An acidic surface with a nonpolar patch in its midst asks two things of a binder: it must accommodate carboxylates, which are costly to take out of water, and it must fit closely against hydrophobic side chains. The site considered here, on the prevent-host-death protein from Actinomycetes, spreads both kinds of chemistry across strands, loops and helices.

The target sequence is: MAVHYDSYTDARAHLKDLLDAAERGRVATVRRDARTTAVVDRERLRYFLTSVCHSKAEVVAEAGGWSVFIPGLPLAADGATFDEAVDEMVDALREYADDWQDHLLDAPNHANNWGLVQLIVLSDDDQLREWLIGAGR

The starting design, a helical minibinder of 64 residues, is: DITPTERRMLQRLLRVADRLVSGGAQVPARIQRAEDKAAAFIAAIRDEGERAYYQDYLDRIKAQ

A model of the two together, with the target as the first chain:
């Protein structure tokens, strides 16, 4: 059974219990007016997102360097070394996520990218590099 | 018009396509996808001079 609070005031009065439940891996829900919001542990959410959002990154060794593509997105990067190309793609992903959040949060045609954007936002650079490099998994 | 982020995406797509073509990379489907995505951004540029600059660049890549 999910932990649930029927109002903002109820959640505020029990904020510690709410956060403790989320930390232990429960999902806490809070109703505000006609909307219900879920509070979830950050790392558990990020990990789940990696299991449903695959980078599909394509890494190509070439004369003079390396290229990286993400086929479902208009994203490409390159570099003289593998690490430089991957780091450029991390930068491209962060720029994409920022633009998505600034312009596309409420656009219905971009709802499919919500999970990817949250994965990017919730990941540090090492986690994003791992996610990109593990594309074959 | 395209956003500053979309301009950076376009520049990266063109640079990568150029490297792959110039280097003789055997990835024609990936090159074509990058060219197609670049063309879509170019078509959305409102400034005629900027659009012509990027179109010339794309045309040079395709002519190789």

Every structure and binding effect described here is predicted by computation rather than measured. Each variant is ranked against the reference, meaning the best design up to that point, beginning with the starting design. Mutations always belong to the binder.

## Variant 1: Arg19Asn

Arg19Asn sharply decreases predicted affinity. In the reference, Arg19 on the binder's first helix forms salt bridges with target Glu62 and Asp78 and a hydrogen bond to the backbone of target Gly64. The variant cannot be placed reliably on the target. Asparagine may be too short to serve this acidic spot, and arginine stays.

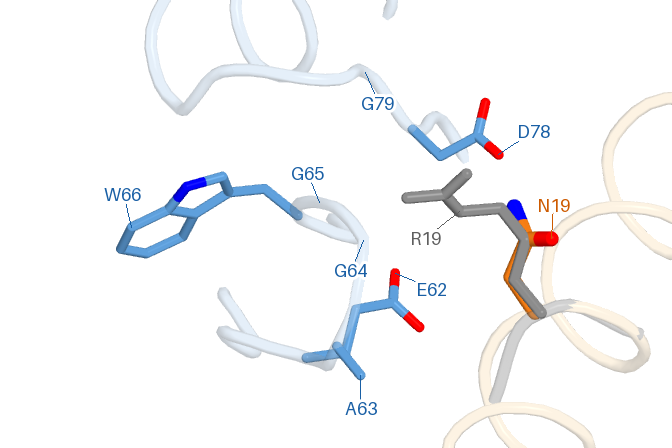
Arg19Asn laid onto the reference pose, with the old side chain in gray, the new one in orange and target residues, including Glu62, Gly64 and Asp78, in blue. Throughout, dashed lines are the polar contacts of just the one model drawn; the text goes by what most predictions agree on, which may be fewer bonds.

## Variant 2: Arg30Met

With Arg30Met, predicted affinity increases greatly. On the binder's second helix, Arg30 lies against target Glu58, Val60 and Phe69 and pairs its charge with Glu58. Methionine keeps these neighbours without the salt bridge, which suggests that nonpolar cover for Val60 and Phe69 is worth more here than the charge pair. Although binder Arg19 loses its backbone hydrogen bond, this variant becomes the reference.

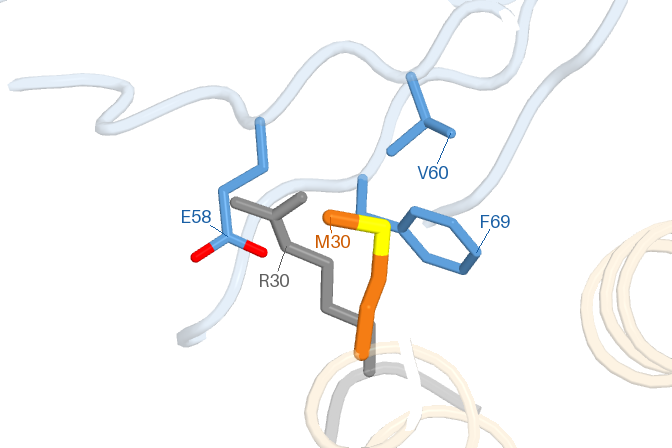
Arg30Met beside target Glu58, Val60 and Phe69.

## Variant 3: Thr5Gln, Val16Asn, Ala25Tyr

Together, Thr5Gln, Val16Asn and Ala25Tyr cause a large decrease in predicted affinity. In the reference, binder Thr5 touches target Glu95 and Asp99, binder Val16 rests on the target strand around Ala76, and binder Ala25 sits in a loop without a lasting contact. The variant has no dependable binding geometry. A polar amide against that strand is a plausible cost, but the mutations cannot be separated.

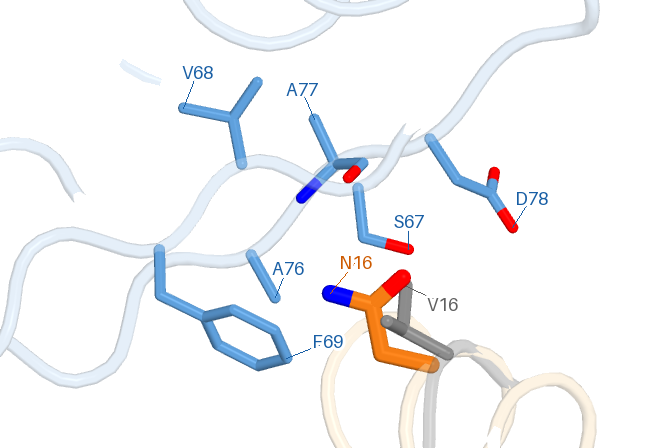
Val16Asn superimposed on the reference pose, near target Phe69, Ala76, Ala77 and Asp78.

## Variant 4: Arg8Asn, Leu20Met, Val27Ile

Combining Arg8Asn, Leu20Met and Val27Ile decreases predicted affinity steeply. Beforehand, binder Arg8 pairs with target Glu95, binder Leu20 covers target Val60, Ser67 and Phe69, and binder Val27 also meets Val60. Afterwards the binder's placement is uncertain. The missing charge, the reshaped nonpolar side chains or both could be responsible.

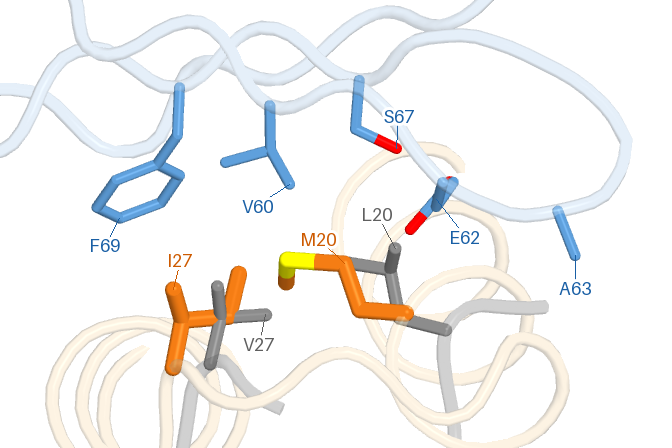
Leu20Met and Val27Ile with target Val60, Ser67 and Phe69.

## Variant 5: Arg33Glu

Arg33Glu increases predicted affinity. This second-helix residue gives up a salt bridge with target Glu58, and the glutamate instead lies against target Phe69 and Pro71 and hydrogen-bonds to the backbone of Gly72. Binder Arg19 also regains its bond to target Gly64. A good local fit to the loop apparently outweighs adding negative charge near an acidic target. Glu33 joins Met30 in the new reference.

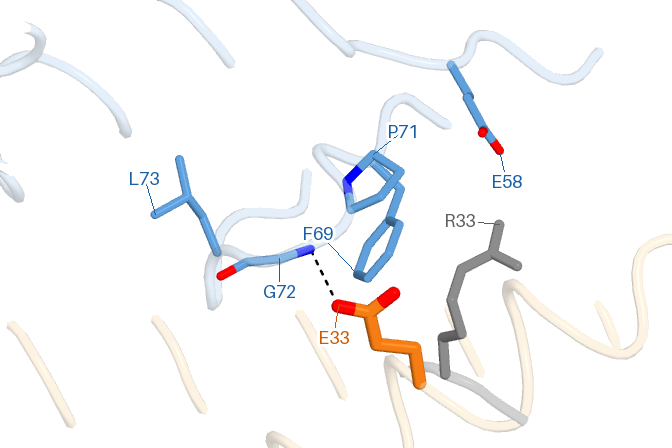
Arg33Glu among target Glu58, Phe69, Pro71 and Gly72.

## Variant 6: Leu20Gln

Leu20Gln brings a large decrease in predicted affinity. Leucine on the binder's first helix contacts target Val60 and Ser67, whereas glutamine hydrogen-bonds to target Glu62. The new bond probably fails to repay the lost packing, since an amide and a carboxylate are already well satisfied by water.

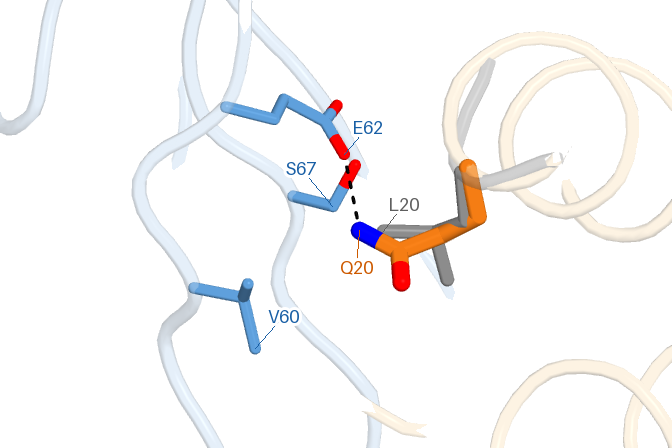
Leu20Gln next to target Val60, Glu62 and Ser67.

## Variant 7: Glu6Gln, Arg8Val, Arg19Val

When Glu6Gln, Arg8Val and Arg19Val are made together, predicted affinity decreases strongly. The first removes a negative charge near target Asp99, while the others remove the arginines that pair with target Glu95, Glu62 and Asp78. No trustworthy complex emerges. The lost salt bridges may outweigh any relief from repulsion, though no single mutation can be blamed.

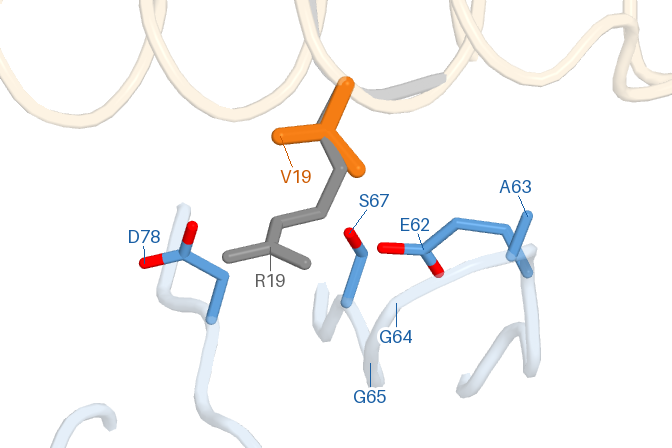
Arg19Val placed on the reference pose, with target Glu62, Gly64 and Asp78.

## Variant 8: Leu13Gly, Arg19Met, Phe41Glu

The set of Leu13Gly, Arg19Met and Phe41Glu greatly decreases predicted affinity. In the reference, binder Leu13 and Phe41 both touch target Pro74, and Leu13 also reaches target Phe69. The variant's docking is unresolved, and each mutation is suspect: glycine removes a side chain and tends to loosen helices, methionine cannot form the salt bridges of binder Arg19, and glutamate brings charge to a nonpolar contact.

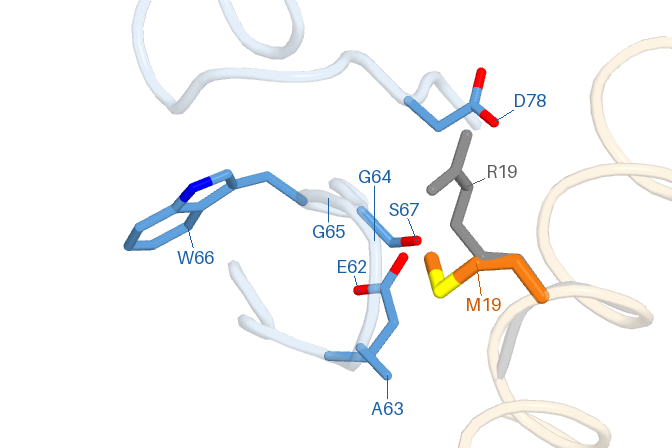
Arg19Met overlaid on the reference pose, near target Glu62, Gly64 and Asp78.

## Variant 9: Ala25Phe

For Ala25Phe, predicted affinity decreases by a wide margin. The alanine in the binder's loop only grazes target Val60, while phenylalanine spreads over target Val60, Ala61 and Glu62. These contacts do not explain the result, but they show that touching more of the target is no guarantee of a better ranking.

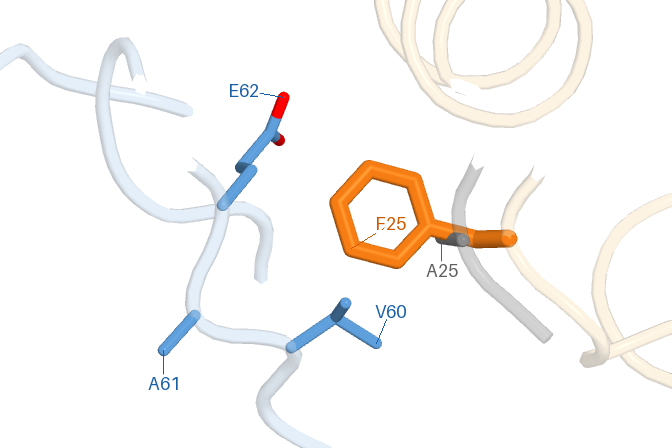
Ala25Phe alongside target Val60, Ala61 and Glu62.

## Variant 10: Ile61Val

Ile61Val leaves predicted affinity essentially unchanged. The position is on the binder's third helix, where neither side chain makes a persistent contact with the target. Trimming a methyl group away from the interface seems to matter little, and the reference keeps isoleucine.

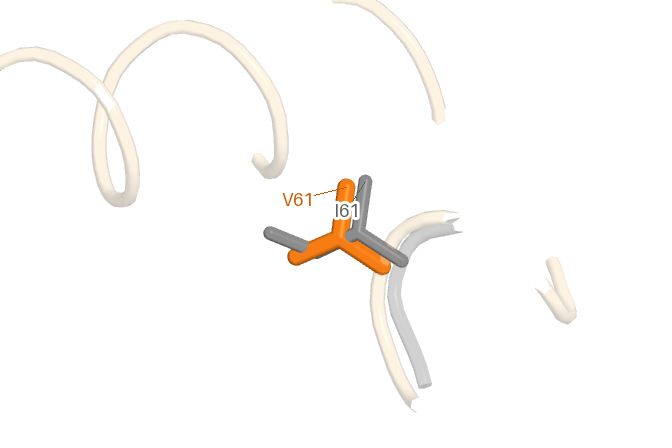
Ile61Val, with no target residue near enough to be drawn.

## Variant 11: Arg19His

Predicted affinity holds about level with Arg19His. Arginine's salt bridges to target Glu62 and Asp78 and its bond to target Gly64 give way to a hydrogen bond with Asp78. The salt bridges therefore appear replaceable. Histidine may succeed where asparagine does not because it carries a hydrogen-bond donor a little farther from the helix. The reference retains arginine.

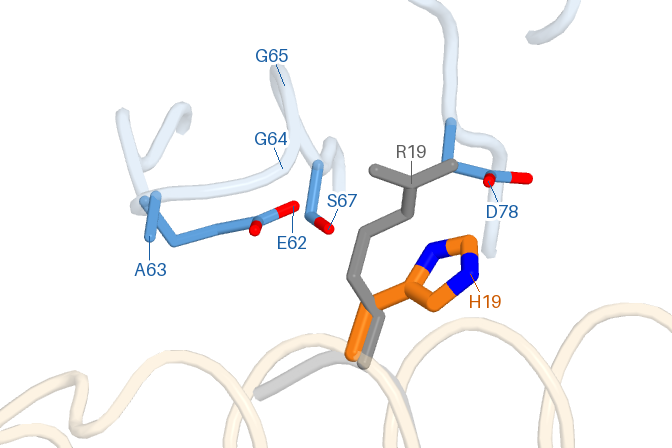
Arg19His with target Glu62, Gly64 and Asp78.

## Variant 12: Arg12Val

Arg12Val decreases predicted affinity sharply. From the binder's first helix, Arg12 lies along target Ala76 and Ala92 and forms salt bridges with target Glu88 and Glu95. Valine keeps only the Ala76 contact. Arginine probably suits this spot because it offers both a hydrocarbon stem for the alanines and a charged tip for the glutamates.

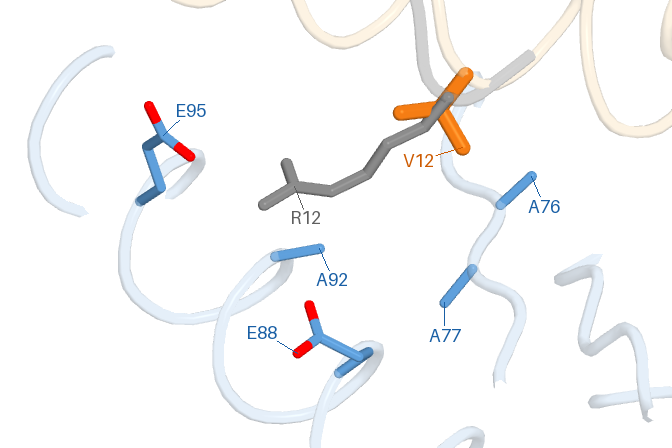
Arg12Val amid target Ala76, Glu88, Ala92 and Glu95.

## Variant 13: Leu13Phe

With Leu13Phe comes a large decrease in predicted affinity. Leucine meets target Phe69 and Pro74, and phenylalanine adds target Leu75 and Ala76. Meanwhile, binder Arg15 and Val16 lose packing against target Asp78, and binder Glu33 loses target Pro71. The bulkier ring may wedge the surfaces apart, gaining contacts at its neighbours' expense.

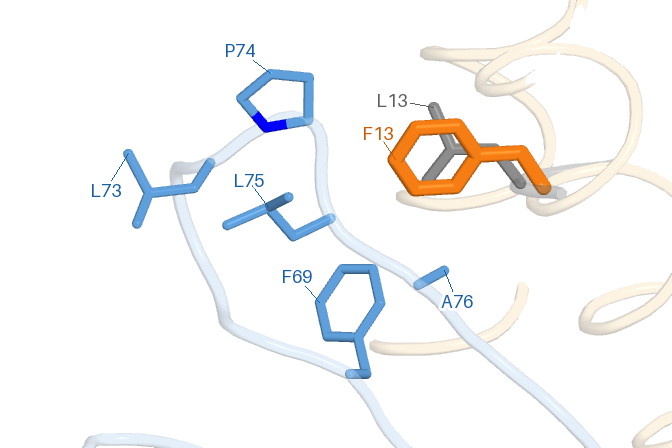
Leu13Phe beside target Phe69, Pro74, Leu75 and Ala76.

## Variant 14: Asp1Asn, Met9Ala, Ala40Glu

Asp1Asn, Met9Ala and Ala40Glu together make little difference to predicted affinity. Binder positions 1 and 40 have no stable target contact before or after. Binder Met9 rests against target Pro74 and Tyr96, while alanine merely brushes Pro74. That packing looks dispensable, unless the other mutations compensate for it. None of them is carried forward.

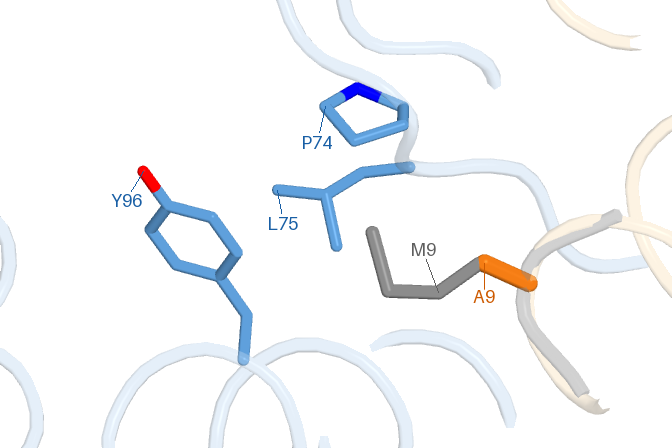
Met9Ala near target Pro74, Leu75 and Tyr96.

## Variant 15: Glu6Gln, Ala34Ile, Lys37His

Combining Glu6Gln, Ala34Ile and Lys37His increases predicted affinity. Glutamine removes a like charge near target Asp99. On the binder's second helix, isoleucine settles against target Phe69, which alanine hardly reaches. Histidine keeps lysine's contact with target Pro74, adds target Phe69 and Leu73, and hydrogen-bonds to the Leu73 backbone. Less repulsion and closer packing could both contribute, so the credit goes to the set, which passes into the new reference.

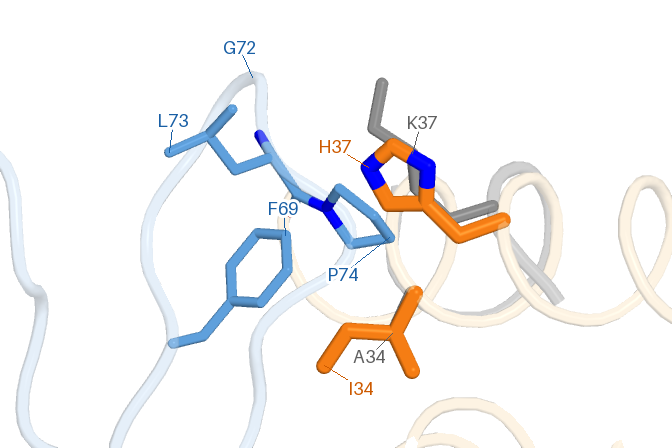
Lys37His and Ala34Ile with target Phe69, Leu73 and Pro74.

## Variant 16: Ile34Met

After Ile34Met, predicted affinity is about the same. Both side chains contact target Phe69, which suggests that this position tolerates either a branched or a flexible nonpolar shape. Isoleucine remains in the reference.

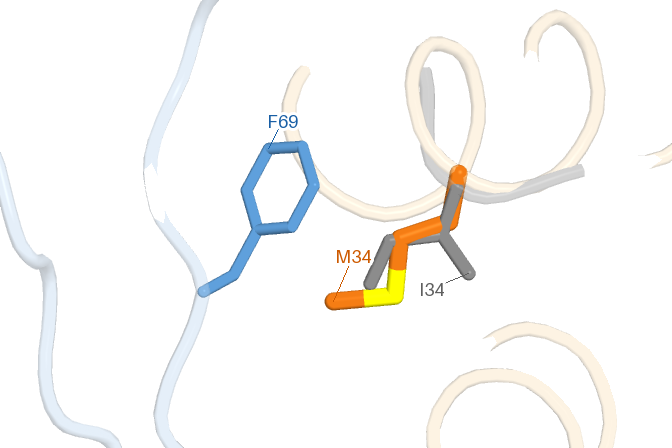
Ile34Met next to target Phe69.

## Variant 17: Arg19Tyr, Leu20Phe, His37Arg

Arg19Tyr, Leu20Phe and His37Arg jointly produce a steep decrease in predicted affinity. In the reference, these positions engage target Glu62 and Asp78, Val60 and Ser67, and the loop around Leu73, respectively. The variant yields no convincing bound arrangement. Adjacent aromatic rings might crowd the target's strands, or arginine might fit the loop poorly, but the cause is not isolated.

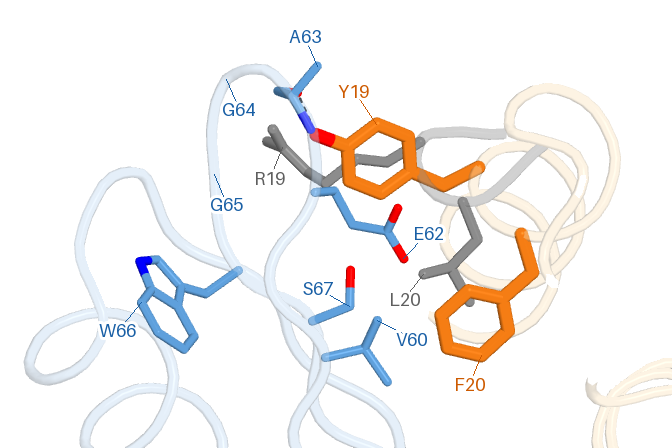
Arg19Tyr and Leu20Phe near target Val60, Glu62 and Ser67.

## Variant 18: Leu20Val

Leu20Val has no appreciable effect on predicted affinity. Where leucine sits against target Val60 and Ser67, valine only skims target Glu62 and Ser67, and binder Val27 takes up a contact with Val60. Set beside Leu20Gln, this suggests that a smaller nonpolar residue is easier to accept than a polar one. The reference keeps leucine.

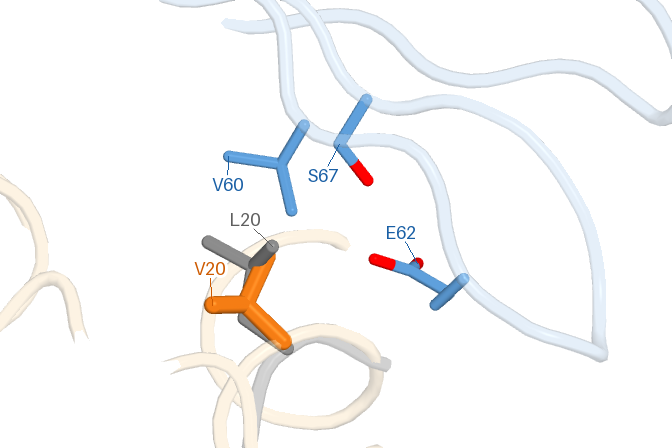
Leu20Val with target Val60, Glu62 and Ser67.

## The overall design and what the target favors

The highest-ranked design is variant 15: DITPTQRRMLQRLLRVADRLVSGGAQVPAMIQEIEDHAAAFIAAIRDEGERAYYQDYLDRIKAQ

It carries Glu6Gln, Arg30Met, Arg33Glu, Ala34Ile and Lys37His. Its predicted affinity is far above that of the starting design, and its interface is modelled with confidence.

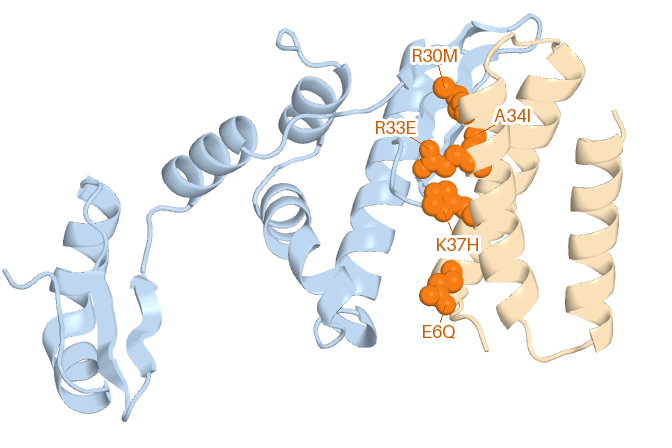
The whole final complex, with the target in pale blue, the binder in pale orange and the side chains that differ from the start as orange spheres.

Along the binder's first helix, the predictions favor long, positive side chains facing the target's acids. Arg12, which pairs with target Glu88 and Glu95, has the clearest support. Binder Arg8 and Arg15 also form salt bridges, though neither is tested alone. Position 19 appears to need a donor that reaches target Asp78, whether arginine or histidine. Between these polar residues, moderately sized nonpolar ones are favored: leucine at 13, valine at 16 (never varied alone), and leucine or valine at 20.

On the second helix, the predictions favor close packing around target Phe69 and the adjoining loop over salt bridges to target Glu58. That means methionine at binder position 30, isoleucine or methionine at 34, and side chains that both pack and hydrogen-bond to the loop backbone, as binder Glu33 and His37 do. The support for positions 34 and 37 is shared with the removal of negative charge at 6.

The changes to avoid, by these predictions, are valine in place of the arginine at 12, a short amide at 19, a polar amide at 20, and a bulky aromatic ring at 13 or 25, even where it adds contact with the target.